The target is a DUF433 domain-containing protein from Cyanophyceae.

Target sequence: MSSLVISQHIEITSGICGGKPRIAGHRIKVQDIVIWHERMGMSPDEIIYHHPTITLADVYAALAYYHDNREEIRRQLEAGETFAKQLQGNKPSLIEKILN

Starting binder: SLTKEEKRKLSQMTKFILAILVFFLEKYEGMNDEEIIKKLKKIAKKLKKIRNLEDLYEKGLEIMKKEMPPEIYDELKTVLPIFYWKVIQ

All structures and outcomes here came from computational prediction, and none was checked by experiment.

In the first step, the K77R variant of the binder gained predicted affinity. Lys77, on the binder's fourth helix, had hydrogen-bonded to the backbone of target Arg27. Arginine kept that bond and added a salt bridge to target Asp32, which probably outweighed having the positive target Lys29 nearby. This became the running best.

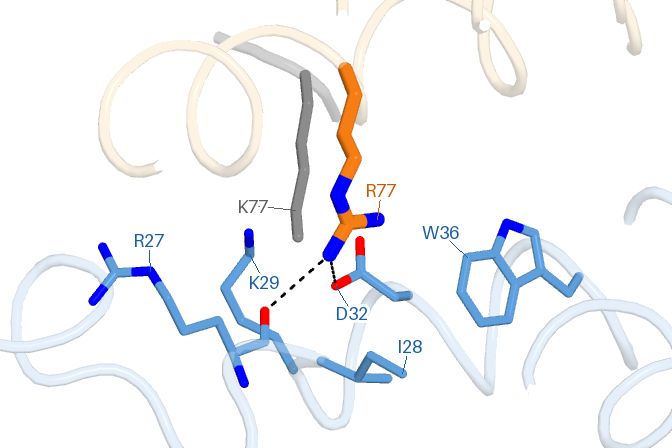
K77R near target Arg27, Lys29 and Asp32, with the old side chain gray, the new one orange and target residues blue. In every panel, a dashed line is a polar contact in that particular model; the text follows the consensus of the predictions, so the two can differ.

With D33N + P70E, modelled binding improved on the running best. On helix 2, Asn33 gave up aspartate's salt bridge to target Lys91 but still packed against Leu94. On helix 4, Pro70 had made no lasting contact, whereas Glu70 paired with target Arg27. That charge pair may have helped, but neither mutation was tested alone. Both were carried forward.

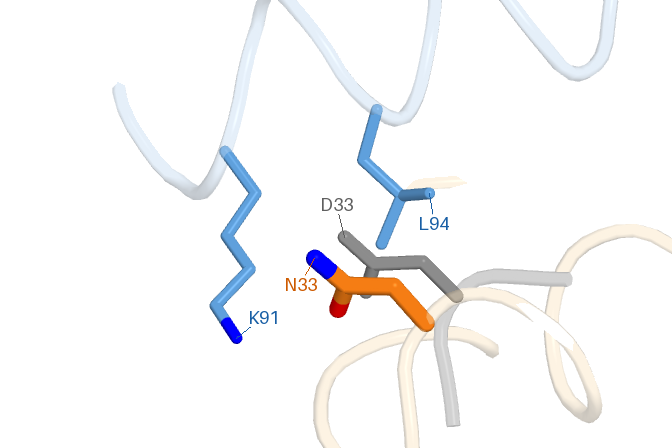
D33N beside target Lys91 and Leu94.

N33T + R77N was predicted to be unfavorable and was dropped. Thr33 only grazed target Leu94, while the short, neutral Asn77 lost the bonds to target Arg27 and Asp32. Binder Glu71 also lost its hold on target Cys17 and Arg27, so the cost could have come from either helix.

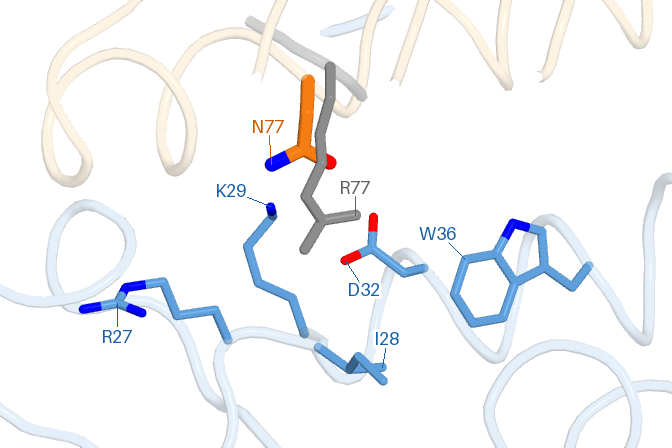
R77N among target Arg27, Lys29 and Asp32.

The V79I + P81L variant gained a great deal of predicted affinity. Both positions lie on helix 4. Ile79 kept valine's packing on target Phe83 and Ala84, trading Leu87 for Gly80. Leu81 extended proline's contact with target Ile35 to Trp36. Larger hydrophobic side chains plausibly filled this surface better, and replacing proline may have steadied the helix, though the shares cannot be separated. This became the running best.

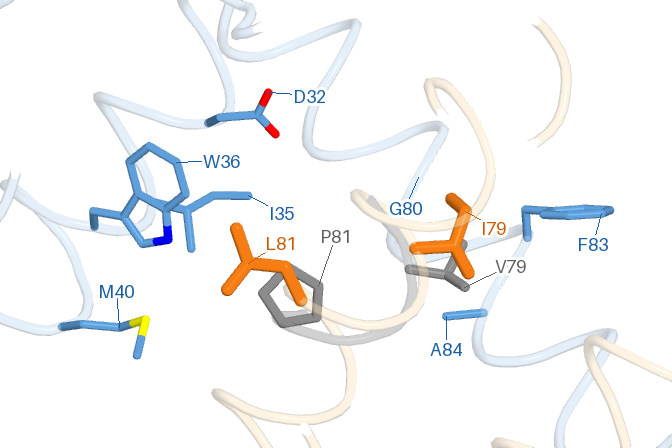
V79I + P81L against target Ile35, Trp36, Gly80, Phe83 and Ala84.

After R77K + W85E, computed binding stayed about level, and the running best stood. Lys77 kept the backbone bond to target Arg27 but lost the Asp32 salt bridge. Glu85 lost tryptophan's bond to the backbone of target Arg39, yet still packed on Arg39 and Met40 and reached Ile35. Either arginine's earlier advantage mattered less here or Glu85 offset its loss.

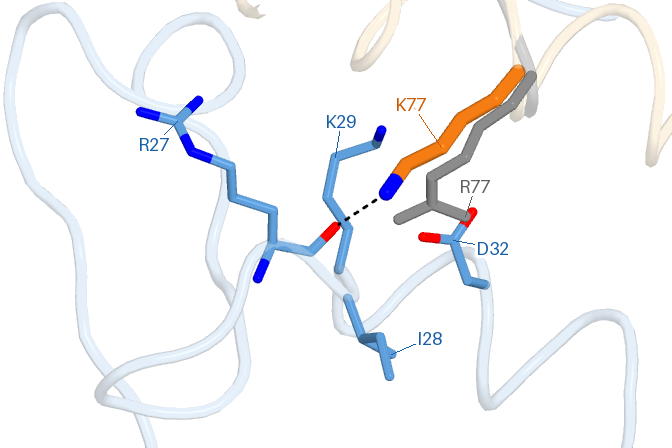
R77K near target Arg27, Lys29 and Asp32.

A44K had essentially no predicted effect and was not kept. Ala44, on helix 2, had touched target Ile98, and lysine's longer chain reached Leu99 as well. Binder Lys48 lost its own grip on Leu99, however, so one contact may simply have replaced another.

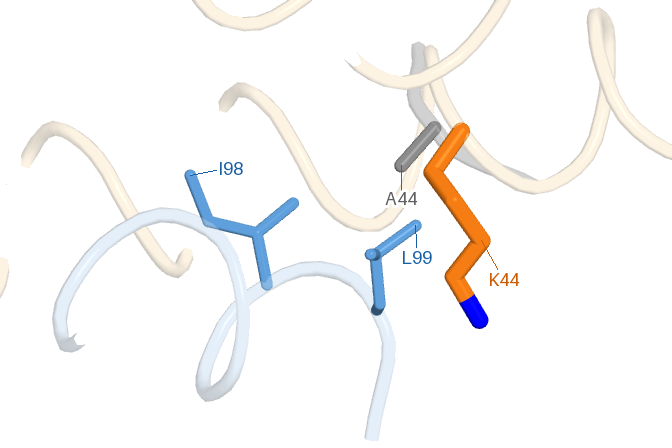
A44K beside target Ile98 and Leu99.

The E70L + L76A variant roughly kept its predicted affinity and was set aside. Leu70 still lay against target Arg27, without the salt bridge, and Ala76 lost leucine's faint contact with target Phe83. The charge at binder position 70 therefore looked dispensable, perhaps because binder Glu71 and Asp74 already paired with that arginine.

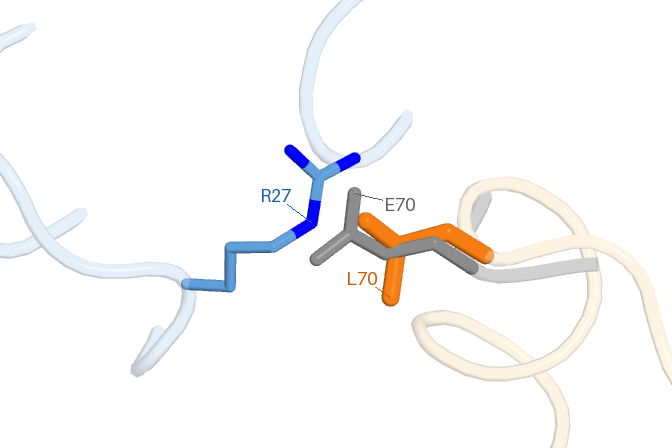
E70L next to target Arg27.

With A19F + T78Q, modelled binding deteriorated, and both were discarded. On helix 1, Ala19 had only brushed target Leu87 and Ile95, whereas phenylalanine packed on both and on Gln88, Asn90 and Pro92. On helix 4, Gln78 kept threonine's contacts with target Gln31 and Asp32 but lost the hydrogen bond and packing with Lys29. That loss, or crowding by the ring, could explain why broader contact did not pay.

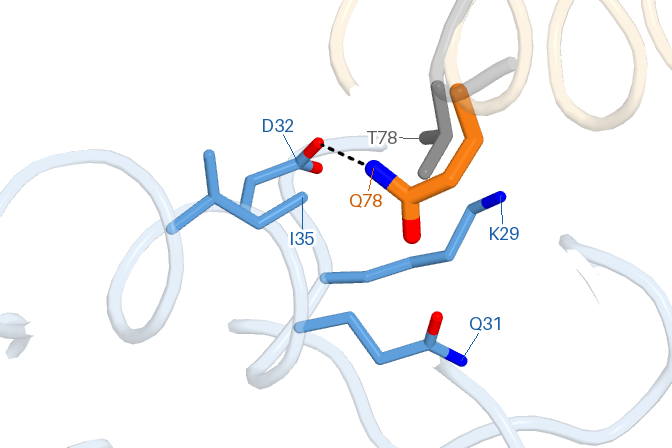
T78Q among target Lys29, Gln31 and Asp32.

K46E came out neutral in the prediction and was not adopted. Neither side chain at this helix 2 position made steady contact with the target, so the charge reversal presumably had little to act on.

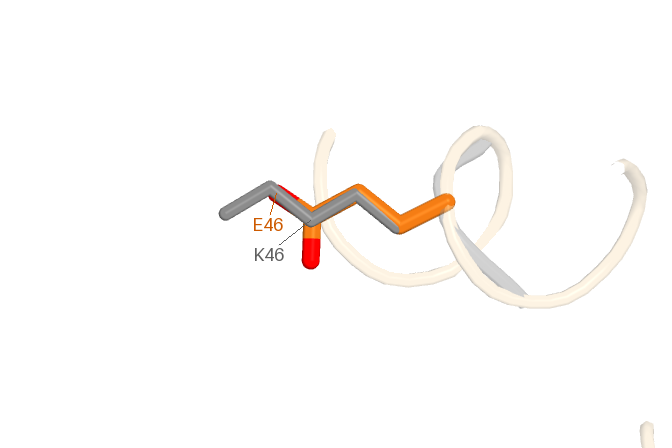
K46E, with no target residue close enough to draw.

The E71Y + K86P variant lost a great deal of predicted affinity and was dropped. Glu71 had packed on target Ile16, hydrogen-bonded to the backbone of Cys17 and Gly18, and formed a salt bridge with Arg27. Tyrosine managed only a glancing touch on Arg27, and binder Asp74 and Glu75 lost contacts too. Position 86 had no steady target contact before or after, but proline there could have distorted helix 4, so tyrosine cannot take all the blame.

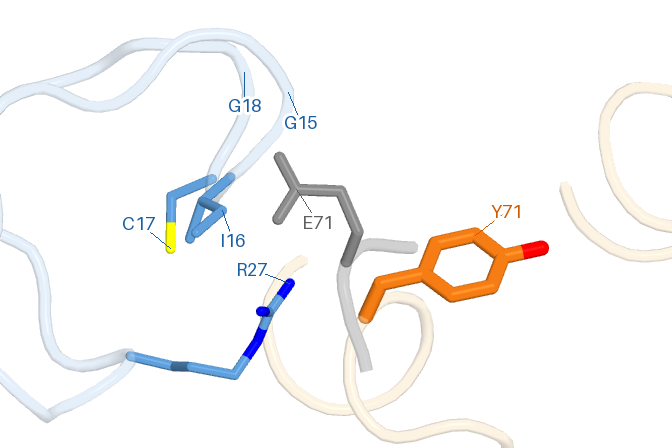
E71Y near target Ile16, Cys17, Gly18 and Arg27.

For L76F, computed binding remained about the same, leaving the running best in place. Leucine had hardly reached target Phe83, while phenylalanine packed on it and on Leu87. Binder Glu75 meanwhile lost its salt bridge to target Lys20. With alanine also tolerated earlier, size at position 76 seemed to matter little.

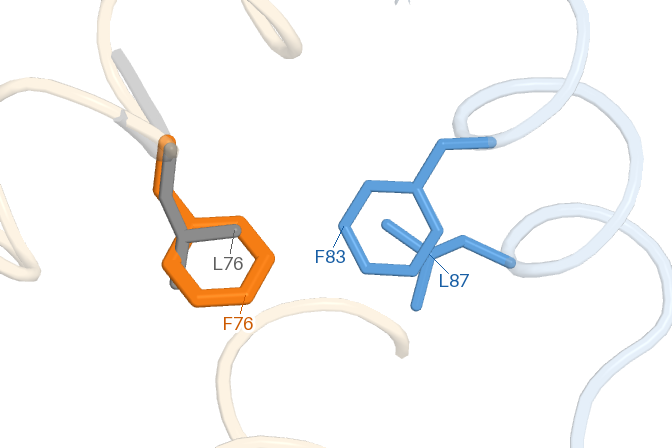
L76F against target Phe83 and Leu87.

F16W + L18W, both on helix 1, was unfavorable in the model and was discarded. Trp16 kept phenylalanine's contact with target Gln88 but lost Ala84 and Leu87. Trp18 added target Ile95 to leucine's partners, Ile98 and Leu99. On helix 2, binder Ile37 came away from target Ile98 and Lys48 from Leu99, suggesting that the added bulk disturbed neighboring packing.

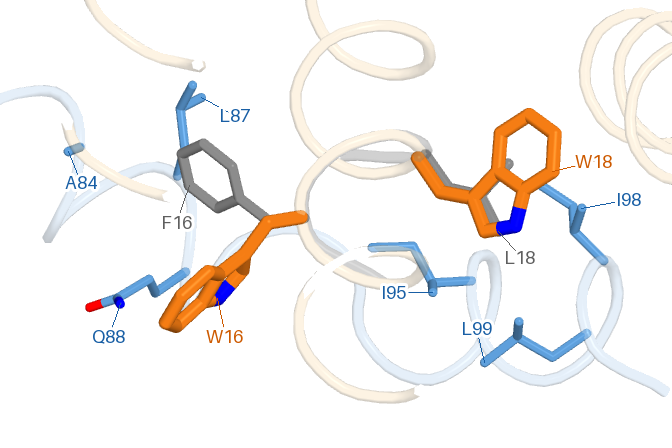
F16W + L18W along target Ala84, Leu87, Gln88, Ile95, Ile98 and Leu99.

The K15E variant held about the same predicted affinity and was not retained. The reversal on helix 1 removed a salt bridge to target Glu96 but preserved packing on Ile95 and Leu99. The side chain's carbon stem may have mattered more than its charge.

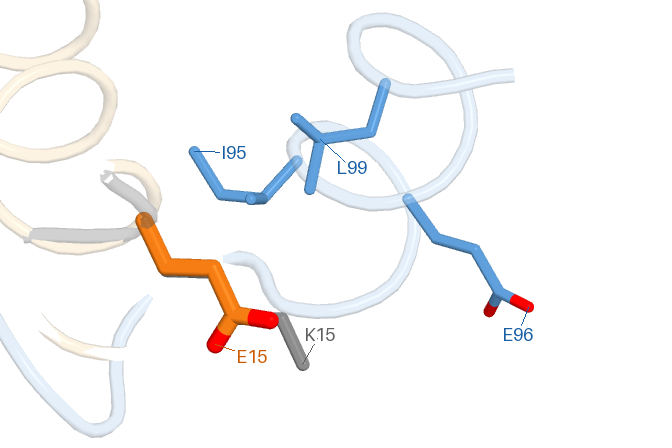
K15E beside target Ile95, Glu96 and Leu99.

With E26K + E75F, modelled binding was largely unchanged, so neither was carried forward. On helix 1, Lys26 replaced a salt bridge to target Lys91 with packing between like charges. Phe75 exchanged glutamate's bonds to target Gly18 and Lys20 for packing on Phe83. Those polar links may have been worth little, or the new packing may have compensated.

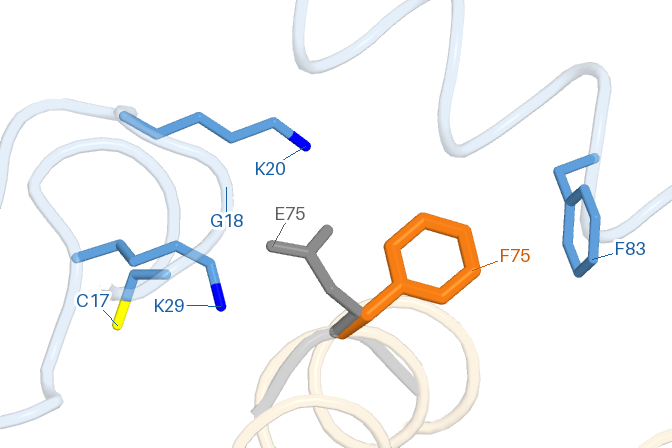
E75F among target Gly18, Lys20 and Phe83.

I20T + K48L made no appreciable predicted difference and was left behind. Thr20, on helix 1, sat more closely against target Leu87 than isoleucine had. Leu48, on helix 2, could not make lysine's hydrogen bond to the backbone of target Leu99, but its retained packing there apparently sufficed.

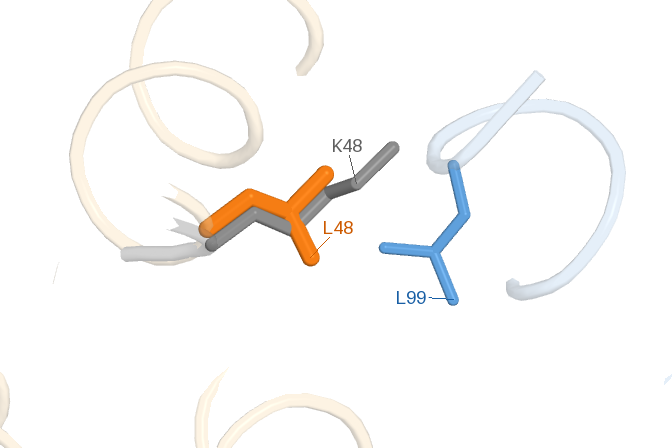
K48L next to target Leu99.

The F16N + A44M variant kept roughly the same computed affinity and was not adopted. Asn16 swapped phenylalanine's packing on target Ala84, Leu87 and Gln88 for a hydrogen bond to Gln88. Met44 contacted target Leu99 instead of Ile98, and binder Lys48 again lost Leu99. Binder Ala19 and Phe83 picked up target Leu87 and Ala84, respectively, possibly covering for the missing ring.

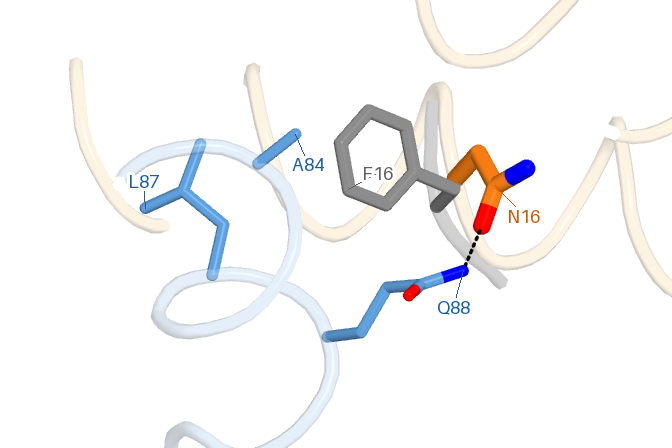
F16N near target Ala84, Leu87 and Gln88.

After E71D + W85Y, predicted binding stayed close to the running best, which was retained. The shorter Asp71 lost the contacts with the target's Ile16 to Gly18 loop but kept the Arg27 salt bridge, hinting that the charge was the more useful part. Tyr85 still packed on target Arg39 and Met40, added Ile35, and hydrogen-bonded to Glu81 instead of the Arg39 backbone, which may also have compensated.

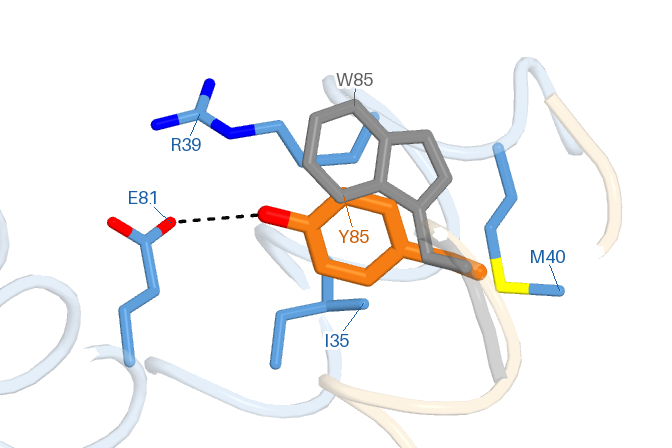
W85Y among target Ile35, Arg39, Met40 and Glu81.

F23M + E75S was about neutral in the model and was not kept. On helix 1, methionine preserved phenylalanine's packing on target Phe83 and Leu87, so an aromatic ring seemed unnecessary. Ser75 lost the bonds to target Gly18 and Lys20 and only skimmed Lys29, again suggesting that Glu75 was replaceable.

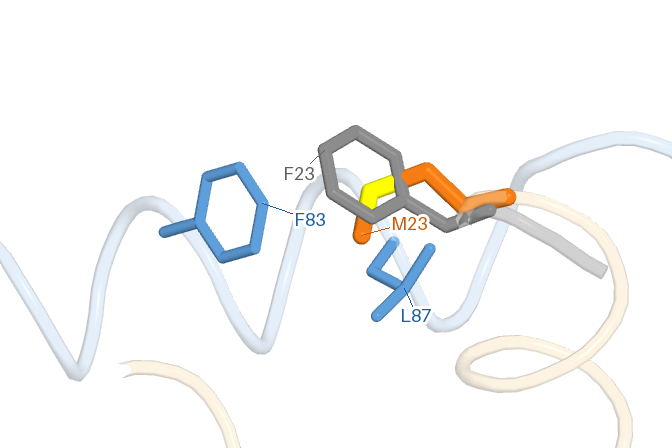
F23M against target Phe83 and Leu87.

The best design overall carried D33N + P70E + K77R + V79I + P81L. It was predicted to bind far better than the starting binder, with a confidently modelled interface.

Final binder: SLTKEEKRKLSQMTKFILAILVFFLEKYEGMNNEEIIKKLKKIAKKLKKIRNLEDLYEKGLEIMKKEMPEEIYDELRTILLIFYWKVIQ

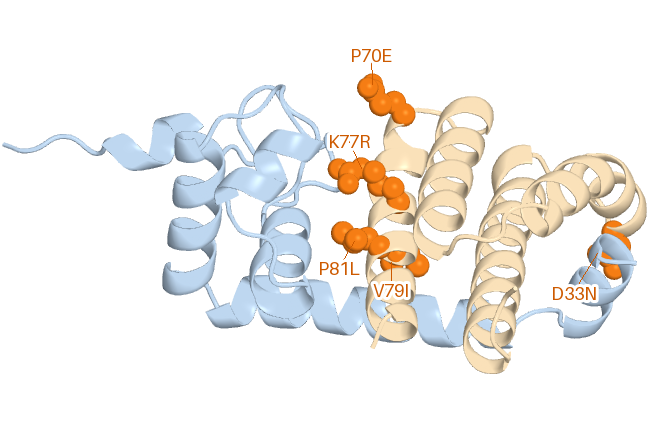
The final complex, with the target pale blue, the binder pale orange and side chains that differ from the start shown as orange spheres.

For this target, the predictions favored a binder whose helix 4 combines hydrophobic and polar contacts. That meant aliphatic side chains at 79, 81 and 82 against target Ile35, Trp36, Gly80, Phe83 and Ala84, with acids at 71 and 74 facing target Arg27. They also favored a long basic residue at 77, with arginine able to reach target Asp32, and threonine at 78 bonding to target Lys29 and Asp32. On helices 1 and 2, hydrophobic residues at 18, 22, 23, 36, 37 and 40 covered target Phe83, Leu87, Leu94 and Ile98, though most were never varied.

Binder positions 15, 26, 46, 70 and 75 tolerated charge changes, and extra packing from 44 or 76 brought no predicted gain. The changes to avoid, each seen only as part of a pair, were larger aromatics at 16, 18 and 19, threonine at 33, asparagine at 77, glutamine at 78, and above all tyrosine at 71 combined with proline at 86.